Researcher: The target is a Zn-dependent protease from Alphaproteobacteria.

Target sequence: MTEREWSRLRAPTLADMEALADAAFAALPQRFTRLCEGLVIRVEDFPDDETLDDMQCESEFDLLGLFRGRGLTQGAHLSETGEQPNMIWLYRRPILDYWADSDDTLEAIVTHVLVHEIGHHFGLTDDDMEEIERRAG

Starting minibinder: MSEENAYLLIFSREGLLVMEEFEKEEAEEVVEFMKEFFGGASVLSLVVYDLSEVEDKPLVVAIAEDEGEAEEYKEKLLKILNR

Modeller: All structures and binding outcomes here are computed predictions, not measurements.

Researcher: Binder V18 rests against target L35. Characterise the binding outcome of V to Q at position 18.

Modeller: Greatly impaired binding is predicted, with no reliable pose. A polar amide probably suits that leucine poorly.

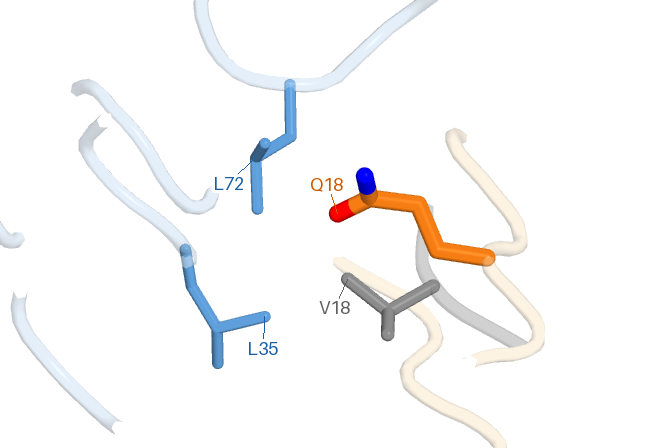
V to Q at position 18, overlaid on the reference pose, with the old side chain gray, the new orange, and target L35 and L72 blue. Each close-up shows one of several predicted models, with close polar atoms joined by dashes; only those that persist from model to model count as bonds in the text.

Researcher: Binder E26 forms a salt bridge with target R31, and F37 touches target V115. Is E to D at position 26, with F to N at position 37, better, worse or the same?

Modeller: Far worse in prediction than the reference, still our starting design. Placement is uncertain; either the shorter acid or the lost ring could be responsible.

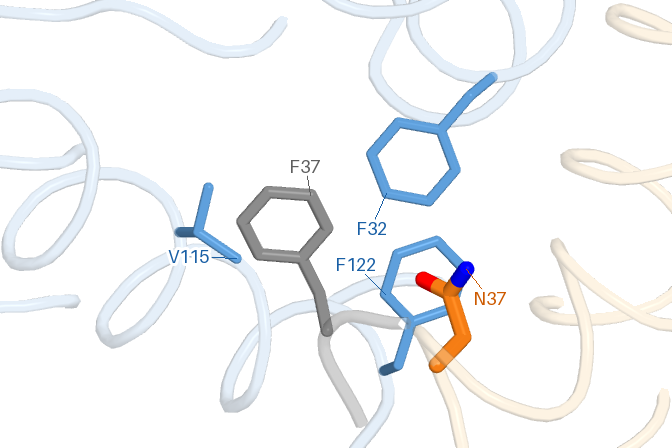
F to N at position 37, overlaid near target F32, V115 and F122.

Researcher: Binder F38 sits among target F32, V115, F122, M129 and their neighbours, while L59 meets target L124. What's the likely effect of F to L at position 38 with L to V at position 59?

Modeller: Likely a loss in binding, without a dependable pose. Both side chains shrink, perhaps leaving the hydrophobic surface underfilled.

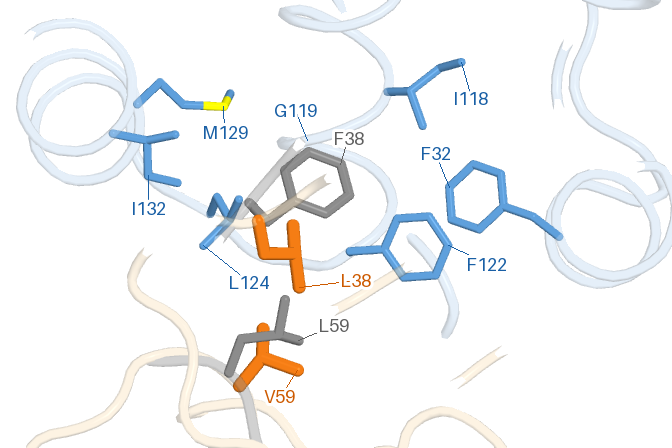
F to L at position 38 and L to V at position 59, near target F122 and L124.

Researcher: Binder E21 has no stable contact, while F22 lies against target R31. Characterise E to K at position 21 with F to D at position 22.

Modeller: Predicted binding is severely impaired, and the pose is unresolved. Losing the ring on this strand may matter, but so may reversing the neighbouring charge.

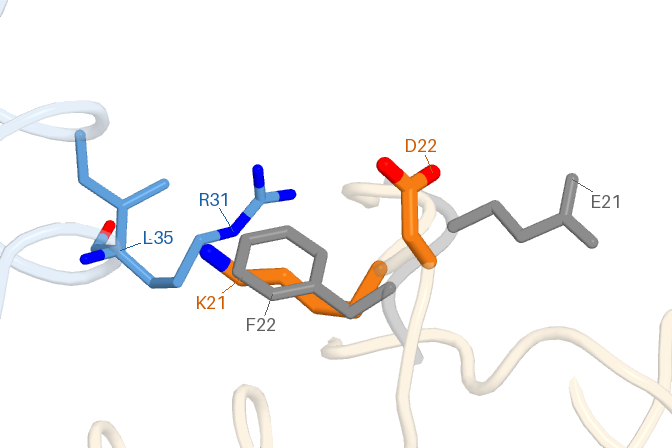
E to K at position 21 and F to D at position 22, overlaid near target R31 and L35.

Researcher: How does E to K at position 21 compare with the reference when paired with F to V at position 38, in the target's hydrophobic pocket?

Modeller: Far worse, by prediction, with no settled placement. Valine probably cannot fill the pocket, though neither swap is tested alone.

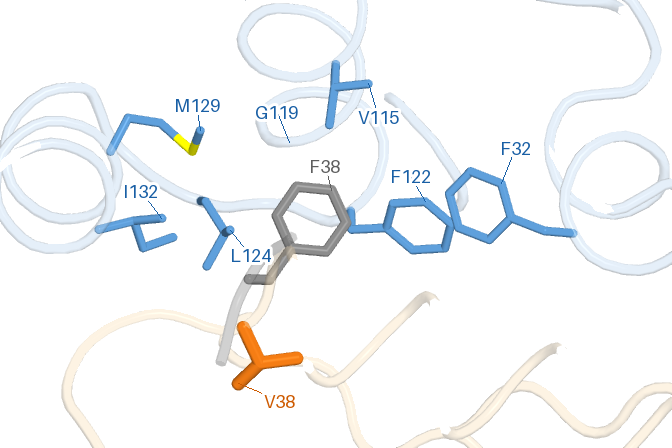
F to V at position 38, overlaid near target F32, F122 and M129.

Researcher: Binder K57, in a loop, has no lasting target contact. What's the likely effect of K to F at position 57?

Modeller: Likely no real change, so it isn't kept. The ring finds no partner either, which may explain this, although binder F38 loses touch with target I118.

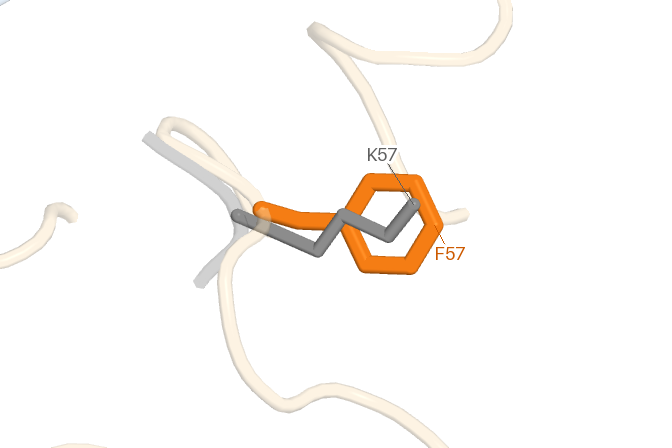
K to F at position 57, with no target residue close enough to draw.

Researcher: In the binder's loops, R13 pairs with target D128 and D50 has no regular partner. Characterise R to K at position 13 with D to K at position 50.

Modeller: Impaired binding is expected. K13 keeps the salt bridge and K50 stays unengaged. Binder E20, E21 and F22 gain contacts with target R34, while F38 loses target V115. These mixed changes don't clearly explain the result.

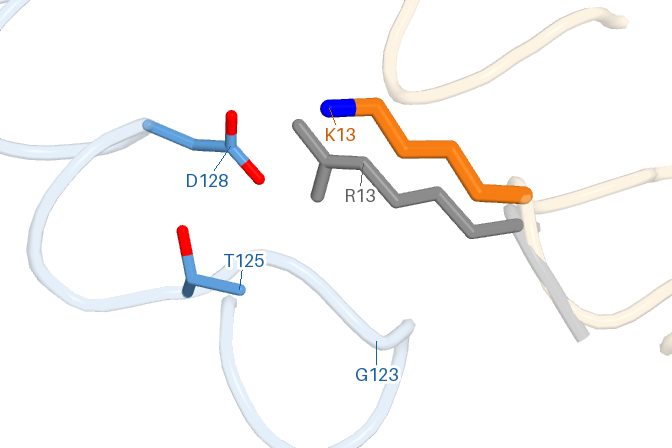
R to K at position 13, near target T125 and D128.

Researcher: Binder V30, on the first helix, touches target R31. Is V to Y at position 30 better, worse or the same?

Modeller: Worse, as modelled, and no trustworthy pose emerges. Tyrosine may be too bulky here.

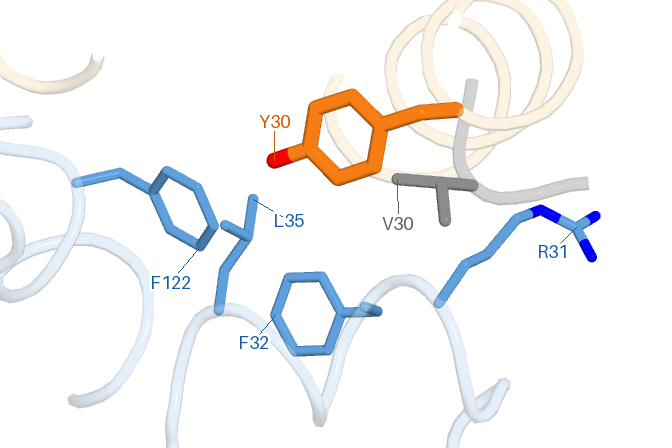
V to Y at position 30, near target R31, F32 and L35.

Researcher: What's the likely effect of E to Q at position 26 alone, at the salt bridge to target R31?

Modeller: Likely a large loss in binding, with uncertain placement. Glutamine is similar in size but neutral, suggesting that the charge matters.

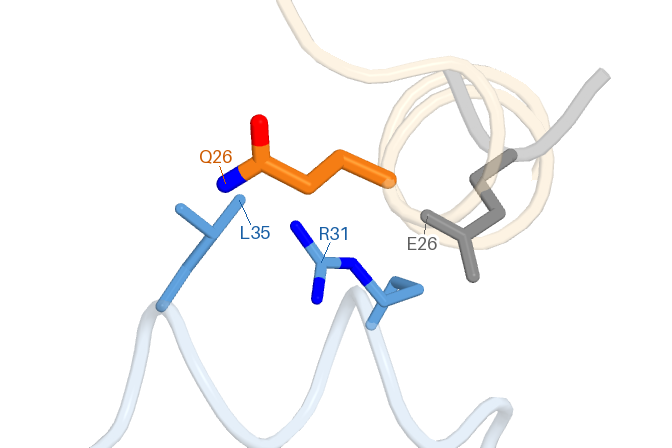
E to Q at position 26, overlaid near target R31 and L35.

Researcher: Characterise R to N at position 13, the binder's partner for target D128.

Modeller: Impaired binding is predicted. N13 makes no persistent contact, presumably because a short, neutral side chain cannot replace the salt bridge.

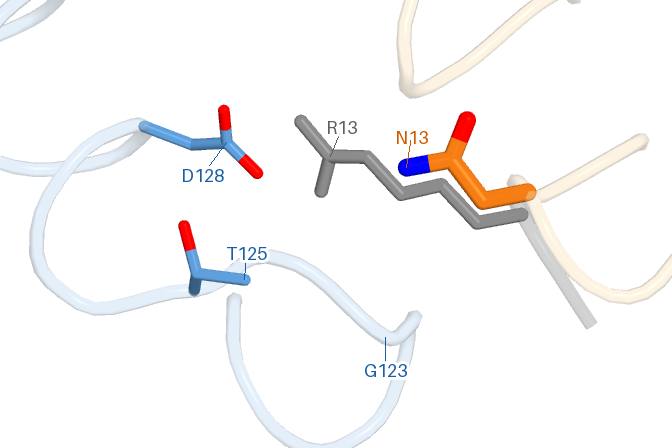
R to N at position 13, near target T125 and D128.

Researcher: Is E to G at position 26, facing target R31, better or worse than the reference, or the same?

Modeller: Far worse in prediction, with no clear pose. Glycine removes the charge, as glutamine does, and may also loosen the helix.

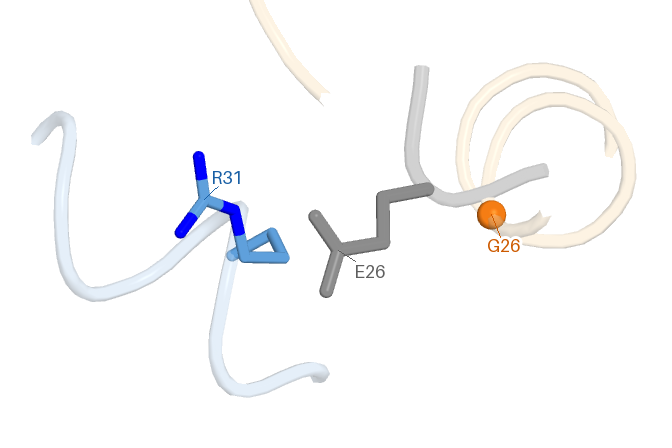
E to G at position 26, overlaid near target R31.

Researcher: Binder V43 touches target L124 and I132, and P58 touches target L124 and D128. What's the likely effect of V to W at position 43 with P to N at position 58?

Modeller: Likely a loss in binding, with the arrangement in doubt. Tryptophan might crowd this patch, or losing proline might slacken its loop.

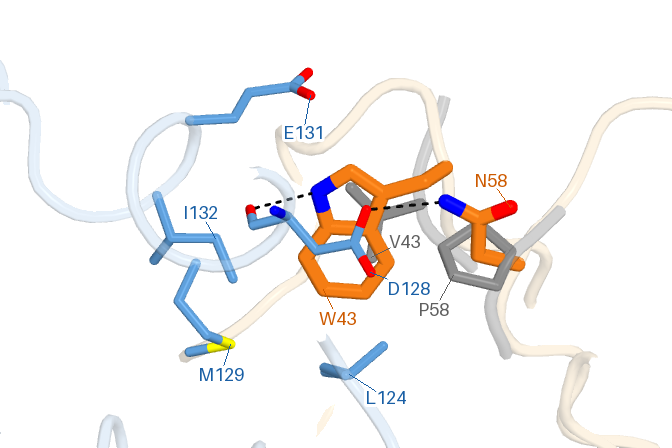
V to W at position 43 and P to N at position 58, near target L124, D128 and I132.

Researcher: Binder F33 covers target L28, P29 and F32. Characterise F to I at position 33 with E to Y at position 26, beside target R31.

Modeller: Computed binding is strongly impaired, and no pose is convincing. Losing the acid could suffice, as in the single swaps there, so isoleucine's part is unknown.

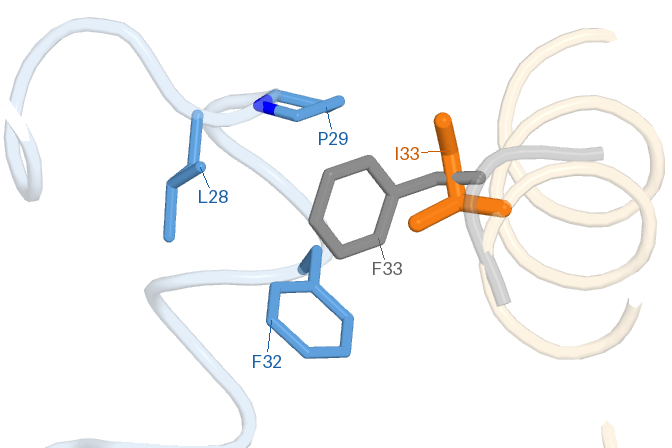
F to I at position 33, overlaid near target L28, P29 and F32.

Researcher: Take F to M at position 22, by target R31, with F to E at position 33, by target P29 and F32. Better, worse or the same?

Modeller: Predicted to be worse, without a reliable placement. Lost aromatic packing at either site might contribute, but the swaps can't be separated.

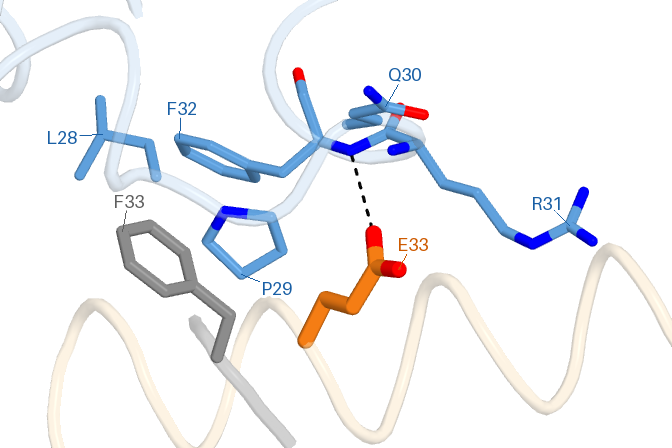
F to E at position 33, near target P29, R31 and F32.

Researcher: Binder M34 contacts target F32 and F122, while E36 has no steady partner. What's the likely effect of M to F at position 34 with E to D at position 36?

Modeller: Likely a gain in binding, and both swaps enter the reference. F34 meets the same target rings, D36 makes a backbone hydrogen bond with target R135, and binder F38 loses target I118. Aromatic packing may fit more snugly than methionine, though the new bond could also help.

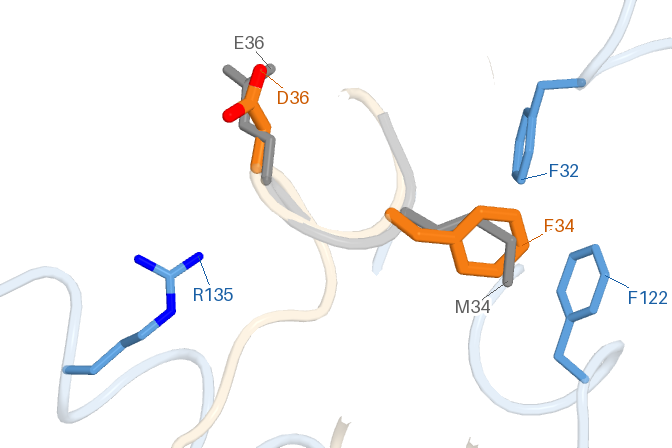
M to F at position 34 and E to D at position 36, near target F32, F122 and R135.

Researcher: Binder V18 touches target L35, and F37 now meets target T111 and V115. Characterise V to I at position 18 with F to L at position 37.

Modeller: Improved binding is predicted, so both carry forward. I18 reaches target L72 as well as L35, and L37 lies against target F32 and V115. Binder F22 gains target R34, I10 loses target F122, and F38 trades target F32 and V115 for F122. Either swap may refine the hydrophobic fit.

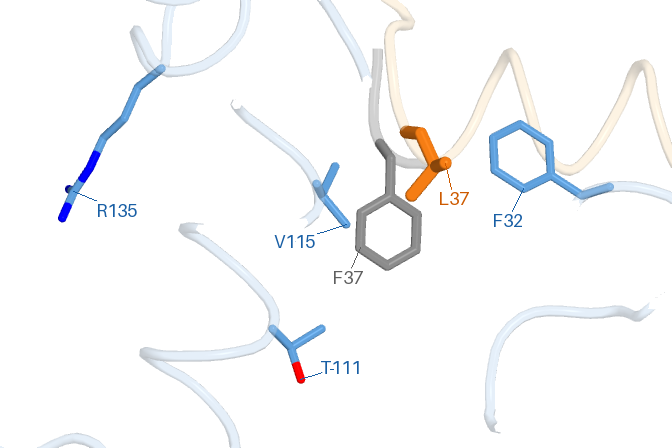
F to L at position 37, near target F32, T111 and V115.

Researcher: Binder E21 now has a backbone hydrogen bond with target R34, and V43 touches target L124, D128 and I132. How does E to K at position 21, with V to I at position 43, compare?

Modeller: About the same in prediction, so the reference stands. K21 loses that bond while I43 adds target E131, changes that may be minor or may cancel.

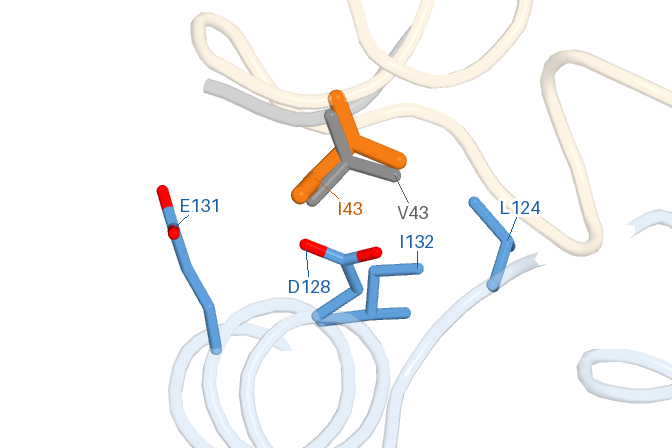
V to I at position 43, near target L124, E131 and I132.

Researcher: Binder E29 bridges to target R31, and F38 nestles among target F122, L124, M129 and I132. What's the likely effect of E to W at position 29 with F to E at position 38?

Modeller: Likely a large loss in binding, with no credible pose. Burying an acid is probably costly, and the other swap removes a salt bridge.

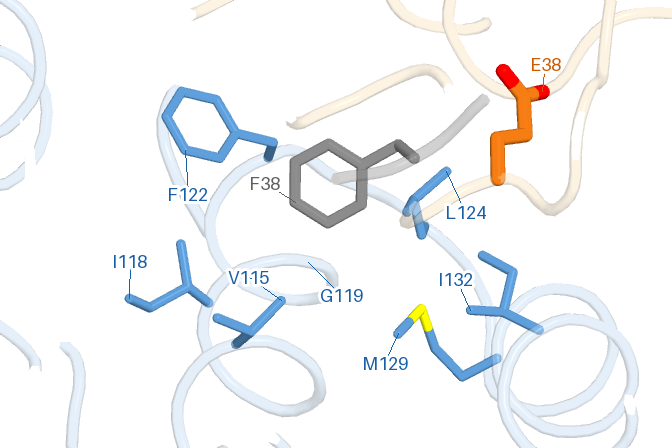
F to E at position 38, near target F122, L124 and M129.

Researcher: Binder F33 still covers target L28, P29 and F32. Characterise F to D at position 33.

Modeller: Improved binding is expected, making this the reference. D33 gives up target L28, keeps P29 and F32, and forms a salt bridge with R31, while binder F38 regains target F32. The charge pairing probably outweighs the lost ring. The earlier glutamate here is longer and comes with another swap on a different reference, so it need not behave alike.

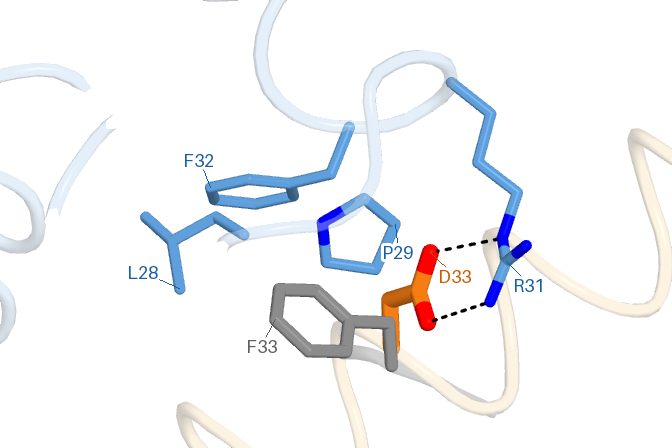
F to D at position 33, near target P29, R31 and F32.

Researcher: Which design is best overall?

Modeller: That variant, predicted to bind far better than the start. It carries I18, D33, F34, D36 and L37.

Final sequence: MSEENAYLLIFSREGLLIMEEFEKEEAEEVVEDFKDLFGGASVLSLVVYDLSEVEDKPLVVAIAEDEGEAEEYKEKLLKILNR

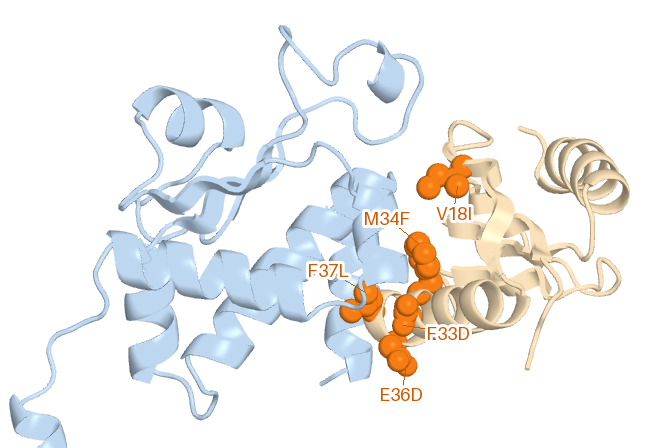
The final complex, with the target pale blue, the binder pale orange and side chains that differ from the start as orange spheres.

Researcher: What does this target want from a binder?

Modeller: The predictions favor a hydrophobic centre with charged edges. Binder F38 fills the pocket lined by target F32, V115, I118, G119, F122, L124, M129 and I132, with binder F34 and L37 alongside. On the binder's strand, L17, I18 and F22 together cover target L35 and L72, while binder V43 and L59 cover target L124.

At the edges, they favor acids at binder positions 26, 29 and 33 around target R31, although E26 ends up touching it without a salt bridge. Binder position 13 suits a positive residue opposite target D128.

They argue against neutralising position 26, putting a polar amide at 18, a bulky ring at 30 or a short neutral residue at 13. Shrinking or charging position 38 also looks unfavorable, though that evidence comes entirely from paired swaps.